The starting design is a 63-residue minibinder that lays a sheet and a helix against HyaF, a hydrogenase-1 operon protein from Alphaproteobacteria. All structures and binding outcomes here come from prediction, not measurement.

Target: MSHKIFEAPPSDPKGLTTGLADAVIPEIASLLDDLIENGNEGAIDLRSLPMTDADRDALREKLGTGEVRATLEVAGTSTIEETAIRGVWWIRHEAGDGQIANEQIAITLLPDILRTHPDDLPQGRARLEELLNPSEPEETDL

Starting design: SPPYELTIEEPKLIAKEGDHELYILNAQLRNKKTGMILPFAAELSKEEAIALKKNIEEVMANQ

Structure prediction before any mutation:
Amino acid sequence: MSHKIFEAPPSDPKGLTTGLADAVIPEIASLLDDLIENGNEGAIDLRSLPMTDADRDALREKLGTGEVRATLEVAGTSTIEETAIRGVWWIRHEAGDGQIANEQIAITLLPDILRTHPDDLPQGRARLEELLNPSEPEETDL
Amino acid sequence: SPPYELTIEEPKLIAKEGDHELYILNAQLRNKKTGMILPFAAELSKEEAIALKKNIEEVMANQ
């Protein structure tokens, strides 16, 4: 037993753990079962939970780190991190001012934000055309 | 609508040693879609328990 239970830390609640990190694990398991059994993707919106910063750190520690990490710099910063649990991803979006706009645990084979959508392919082909047919400089006489 | 329903208790004294008091704040969330219960609790000082309870209620009110 820790003797620290009788210390009076600061009244700031952001450094306190509440056990929500442990409480979320069964919900992740249920969503992962649904993905396995029915192919249904899911998510837990961490902003809808009253997690403290310490709770978030504890959850991140529990889920661990996997093999994939991506960063998108589009109107802010999005990080997409595979956890040590296959099919479970930590996704966080920070606005341009650094405030967290969205944070979630995604249960999926591949987060959709990482997917090239077919509707974007024509634009990609058009940009590639510039490499195939570069603008010609004014011809010089030989 | 908010995806979770909060039930939260008043902080309760659970231990006292000299001038130091230990409180417990018990709470739960119910997932409205699945009915799953997410119980959680913290053992902390009285001042911490009051501050944490206020913070939890504030977060849930802003859903």
């Amino acid at each position: 037993m820790s003797h620290k239970i009788f210390e009076a830390p600061p009244s700031d609640p952001k450094g306190l753990t509440t056990g929500l990190a442990d409480a979320v694990i069964p919900e992740i398991a249920s969503l992962l079962d649904d993905l396995i059994e029915n192919g249904n993707e899911g998510a837990i919106d961490l902003r809808s939970l009253p997690m403290t910063d310490a709770d978030r750190d504890a959850l991140r520690e529990k889920l661990g780190t996997g093999e994939v990490r991506a960063t998108l710099e589009v109107a802010g910063t999005s990080t997409i991190e595979e956890t040590a649990i296959r099919g479970v991803w930590w996704i966080r979006h920070e606005a341009g001012d650094g405030q967290i706009a969205n944070e979630q645990i995604a249960i999926t084979l591949l987060p959709d934000i990482l997917r090239t959508h077919p509707d974007d392919l024509p634009q990609g082909r058009a940009r590639l055309e510039e490499l195939l047919n570069p603008s010609e400089p004014e011809e010089t006489d030989l | 609508s908010p995806p979770y329903e909060l039930t939260i208790e008043e902080p309760k004294l659970i231990a006292k040693e000299g001038d130091h008091e230990l409180y417990i704040l018990n709470a739960q969330l119910r997932n409205k879609k699945t009915g799953m219960i997410l119980p959680f609790a913290a053992e902390l000082s009285k001042e911490e328990a009051i501050a944490l309870k206020k913070n939890i209620e504030e977060v849930m009110a802003n859903q």

The binder's fourth strand pairs with the backbone of target T18 and sets M36, L38 and F40 against the target helix spanning L20 to E27. Binder L29, I56, V59 and M60 gather around target P50, while Y4 and N31 hydrogen-bond to target E27. This design is the first lead, and each mutant is made from the current lead and compared with it.

## Mutant 1: positions 38 and 63

The model suggests that L to M at position 38, with Q to W at position 63, lowers affinity. M38 still covers target A23 and V24, but W63 gives up glutamine's hydrogen bond to the target R47 backbone and lies against D45 and S48. That bond may matter, though either mutation could be responsible. The lead is unchanged.

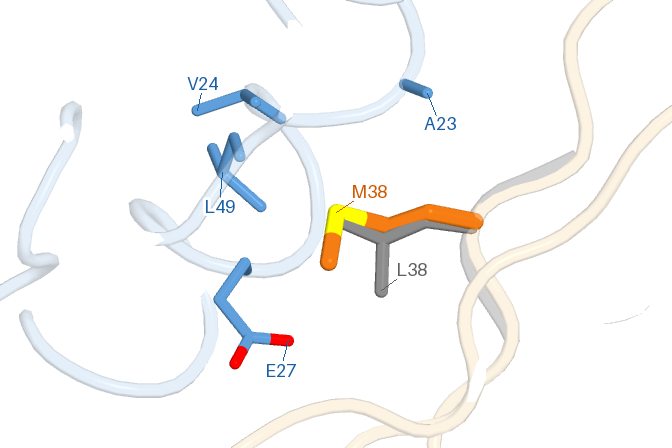
L to M at position 38 near target A23, V24, E27 and L49, with the old side chain gray, the new one orange and target residues blue. The close-ups each come from a single predicted structure, whose polar contacts are dashed; the text counts only contacts that most of the models share.

## Mutant 2: position 40

Changing F to Y at position 40 seems to hurt predicted binding. The ring still meets target T18, L20 and P50, and gains a hydrogen bond to the P50 backbone. That bond may not repay the cost of taking a hydroxyl out of water. F40 stays.

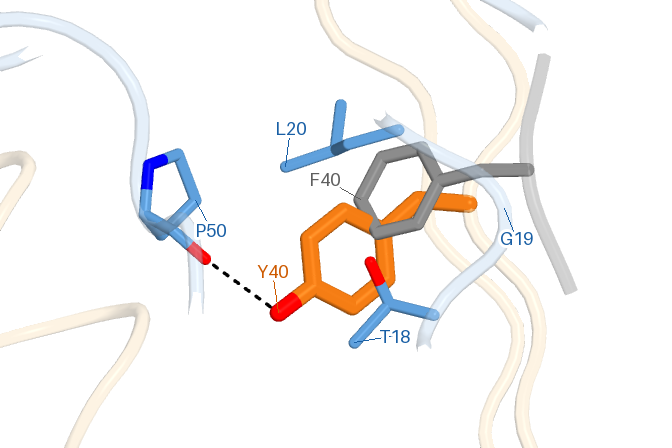
F to Y at position 40, with target T18, G19, L20 and P50.

## Mutant 3: position 3

The way I see it, P to L at position 3 is a non-event for predicted binding. Proline rests on target S48, whereas leucine finds no stable partner, so this loop contact looks dispensable. The lead keeps P3.

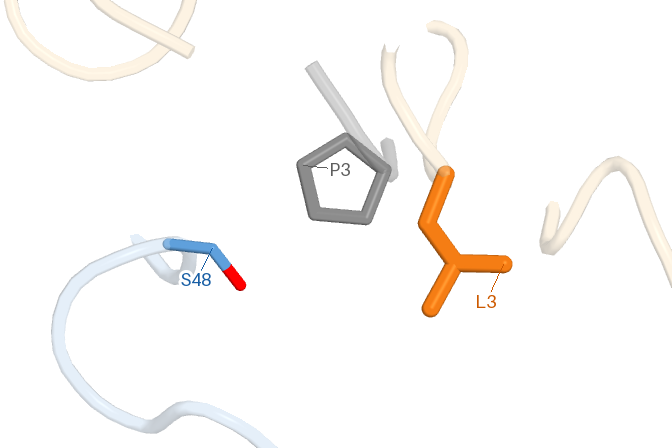
P to L at position 3, with target S48.

## Mutant 4: positions 42 and 44

Once A to L at position 42 and L to E at position 44 are made, the modelled interaction is undermined. Both original residues only graze the target. L42 now sits on target T18, and E44 contacts target L16 and forms a salt bridge with K4. These added contacts do not explain the loss, and both mutations are dropped.

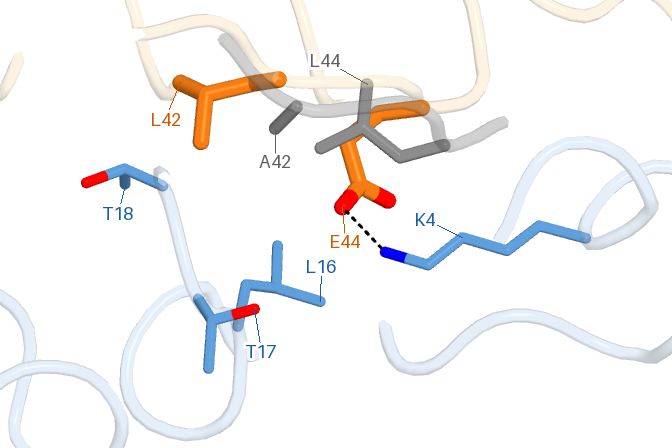
A to L at position 42 and L to E at position 44, with target K4, L16, T17 and T18.

## Mutant 5: positions 40 and 48

F to Q at position 40, with E to R at position 48, is predicted to be severely detrimental. The binder can no longer be placed reliably. Removing the ring from target T18, L20 and P50 is a plausible cause, but the charge reversal beside target P9 may contribute. Neither is kept.

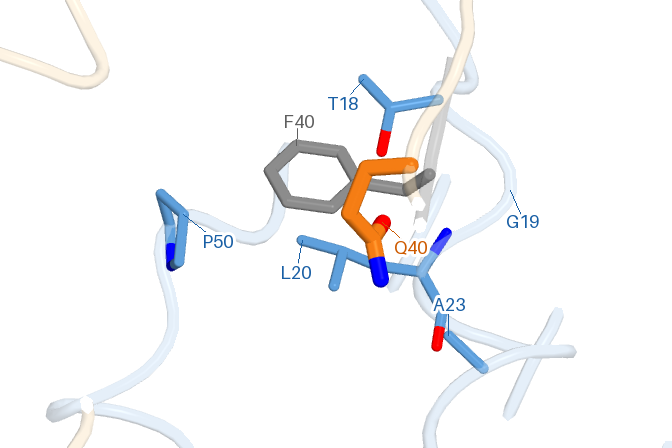
F to Q at position 40, laid onto the earlier design's pose, with target T18, G19, L20, A23 and P50.

## Mutant 6: positions 41 and 45

The model suggests that A to V at position 41, with S to T at position 45, raises affinity. V41 keeps the backbone bond to target T18, and position 45 has no lasting contact before or after. Binder F40 gains target G19, while E48 leaves target P9. Both new residues are beta-branched and might steady the strand and adjoining loop, but the contacts offer no clear explanation. This becomes the current lead.

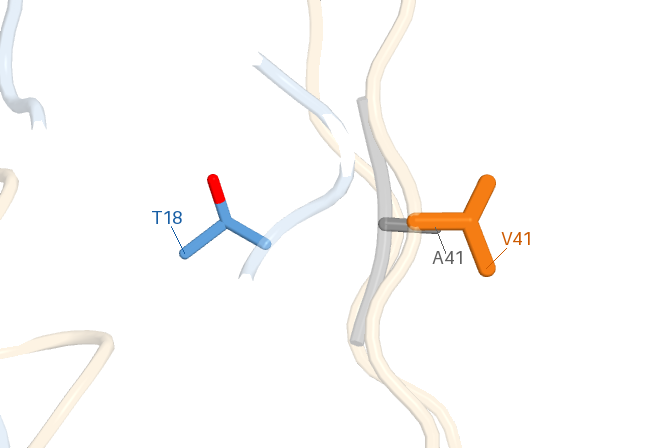
A to V at position 41, with target T18.

## Mutant 7: positions 41 and 59

Changing V back to A at position 41, along with V to H at position 59, seems to help predicted binding. The bond to target T18 persists. Where V59 touched only target P50, H59 lies against L49 and P50 and hydrogen-bonds to the R47 and L49 backbones. Histidine's flat, polar ring plausibly suits this loop, although it is not tested alone. The new lead carries T45 and H59.

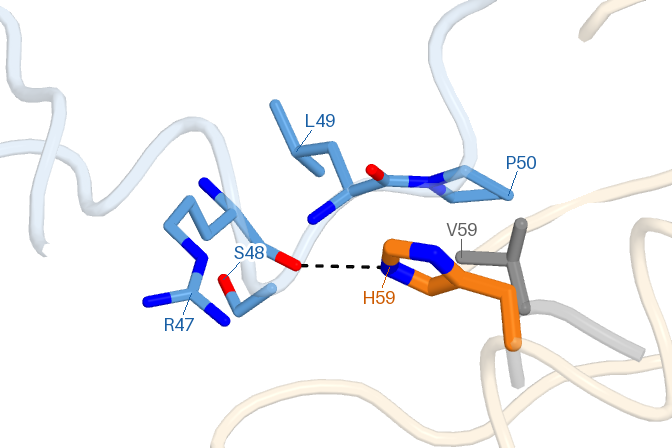
V to H at position 59, with target R47, S48, L49 and P50.

## Mutant 8: position 60

As I read the prediction, M to R at position 60 is a major loss for binding. Methionine helps enclose target P50, and with arginine no dependable complex emerges. A charge is probably unwelcome beside this nonpolar ring. M60 stays.

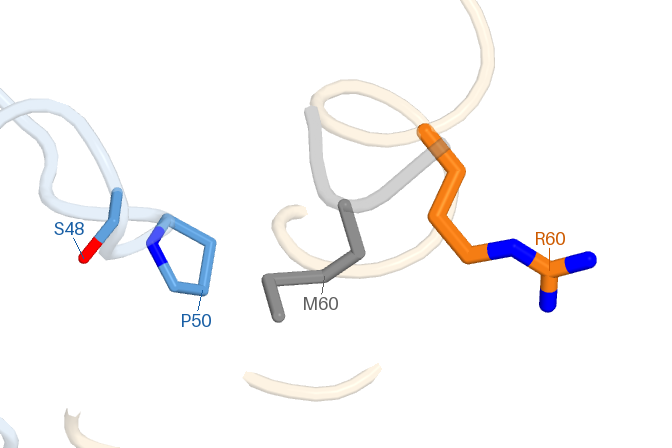
M to R at position 60, with target S48 and P50.

## Mutant 9: position 41

Once A to S at position 41 is made, the computed interaction is about as strong as in the current lead. The bond to target T18 uses the backbone, which serine supplies just as alanine and valine do. The lead retains A41.

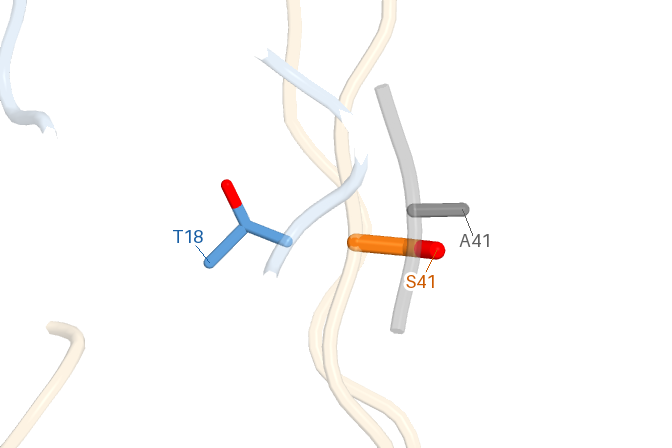
A to S at position 41, with target T18.

## Mutant 10: positions 38 and 59

For predicted binding, L to V at position 38 with H to F at position 59 is strongly detrimental. The shorter V38 reaches target A23 but not V24. F59 covers target S48, L49 and P50, but has no ring nitrogens to make histidine's hydrogen bonds. Either loss could matter, and the lead stands.

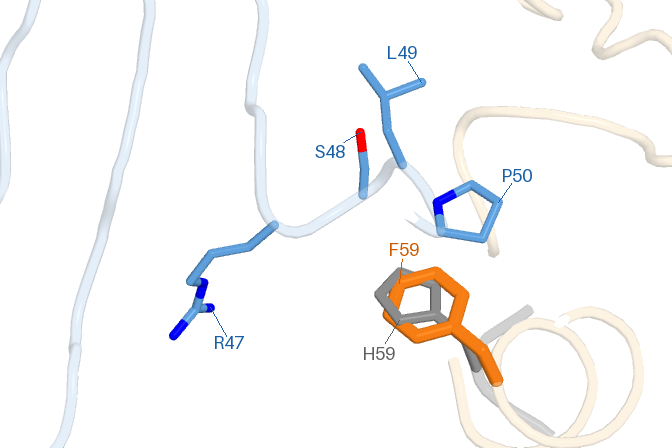
H to F at position 59, with target R47, S48, L49 and P50.

## Mutant 11: position 17

The model suggests that E to R at position 17 leaves affinity lower than before. Glutamate leans on target F6, while arginine settles on nothing. The lost contact or the positive charge may be the cause. E17 stays.

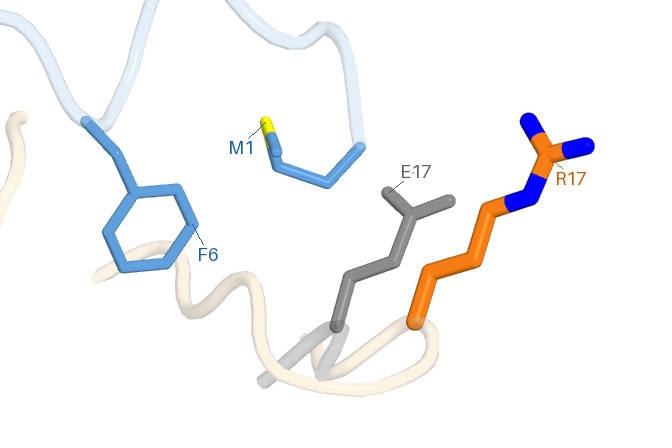
E to R at position 17, with target M1 and F6.

## Mutant 12: positions 41 and 48

Changing A to P at position 41 and E to R at position 48 seems to hurt modelled binding. Proline has no backbone NH, and the strand bond to target T18 disappears. E48 rested on target P10 and L16, while R48 hydrogen-bonds to the P9 and P10 backbones and touches P9, S11 and L16. The broken strand pairing is the likelier culprit, but both mutations are discarded.

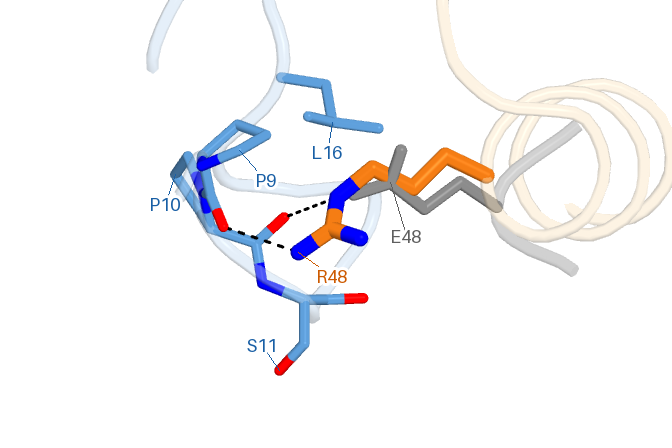
E to R at position 48, with target P9, P10, S11 and L16.

## Mutant 13: positions 48 and 63

The way I see it, E to K at position 48 with Q to T at position 63 is a loss for predicted binding. K48 trades target P10 and L16 for S11. T63 still touches target S48 but, like W63, lacks the bond to R47. The two effects cannot be separated, and the lead is unchanged.

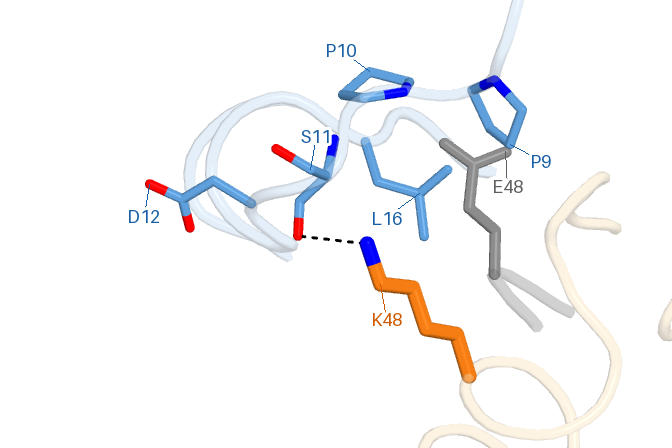
E to K at position 48, with target P9, P10, S11, D12 and L16.

## Mutant 14: position 17

Once E to W at position 17 is made, the predicted interaction is preserved. Tryptophan contacts target F6 as glutamate does, so a negative charge appears unnecessary here, and a large ring brings no evident advantage. The lead keeps E17.

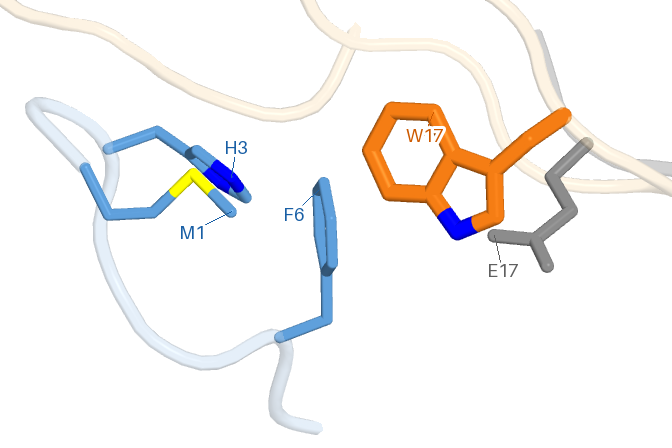
E to W at position 17, with target M1, H3 and F6.

## Mutant 15: positions 29 and 40

For computed binding, L to M at position 29 with F to W at position 40 is detrimental. M29 adds target L49 to its P50 contact, and W40 keeps target T18 and L20, but binder A41 loses its backbone bond to T18. The bulkier ring may push the strand away, though methionine could share the blame. Neither is kept.

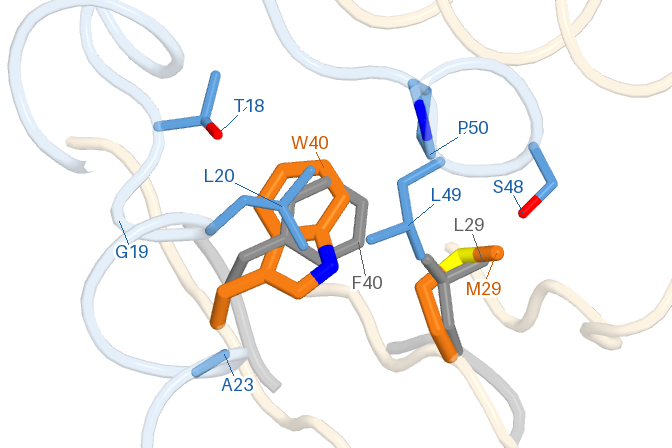
F to W at position 40 and L to M at position 29, with target T18, G19, L20, A23, S48, L49 and P50.

## Mutant 16: position 55

The model suggests that N to W at position 55 leaves affinity higher than before. Asparagine touches only target P13, whereas tryptophan spans P13, P50, M51 and T52. Aromatic rings pack well against proline, and this one probably helps by bridging two stretches of the target. W55 joins the current lead.

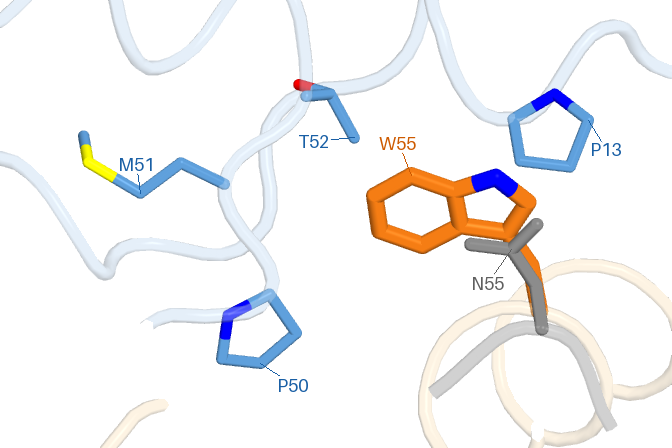
N to W at position 55, with target P13, P50, M51 and T52.

## Mutant 17: position 38

Changing L to R at position 38 seems to hurt predicted binding badly. Arginine abandons target A23 and V24 for P26, and binder M36 loses target P26 and E27. The small hydrophobic patch apparently suits leucine much better than a long, charged chain. L38 stays.

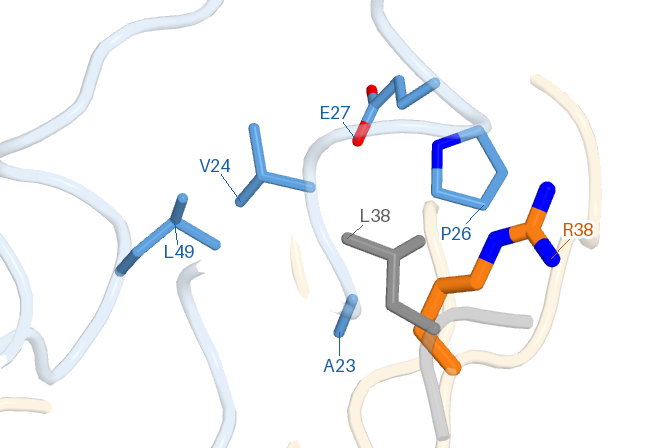
L to R at position 38, with target A23, V24, P26, E27 and L49.

## Mutant 18: position 29

As I read the model, L to H at position 29 is a large loss for binding. Histidine keeps target P50 and adds L49, but unlike H59 it gains no hydrogen bond to the target. It probably buries polar atoms without a partner. L29 stays.

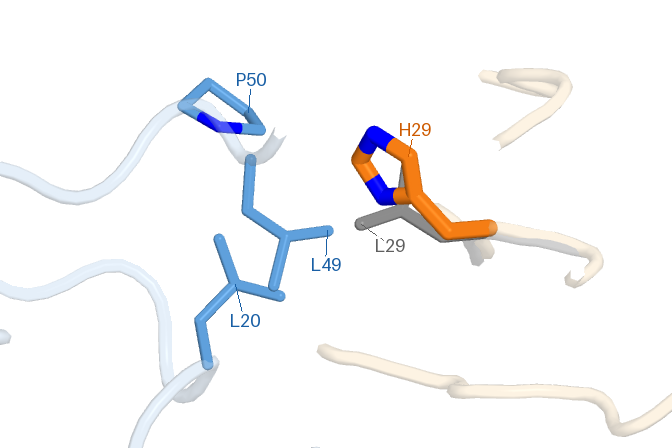
L to H at position 29, with target L20, L49 and P50.

## What the target wants

The best design is mutant 16, which carries S to T at position 45, N to W at position 55 and V to H at position 59. Its modelled interface is confident, and it is predicted to bind far better than the start.

Final design: SPPYELTIEEPKLIAKEGDHELYILNAQLRNKKTGMILPFAAELTKEEAIALKKWIEEHMANQ

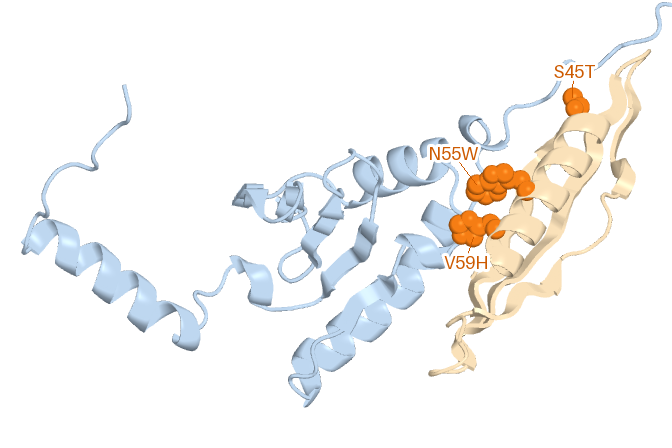
The final complex, with the target pale blue, the binder pale orange and side chains that differ from the start as orange spheres.

The predictions favor a nonpolar enclosure for target P50, formed by binder L29, I56 and M60 and extended toward target P13 by tryptophan at position 55. Along the target helix they favor leucine at binder position 38 and phenylalanine at 40. Position 41 appears to need a backbone able to pair with target T18, which alanine, valine and serine all provide.

Polar groups look best where they have partners: binder H59 and Q63 on the target backbone around R47, and Y4 and N31 on target E27, although those last two are never varied. Position 3 tolerates leucine and position 17 tryptophan, without predicted gain.

The predictions argue most strongly against arginine at binder positions 38 and 60 and histidine at 29, and also against arginine at 17 and tyrosine at 40. Proline at 41, tryptophan at 40, a positive charge at 48 and replacements for Q63 are suspect, but appear only in double mutants. Extra contacts alone are a poor guide, since several mutants add them and still lose predicted affinity.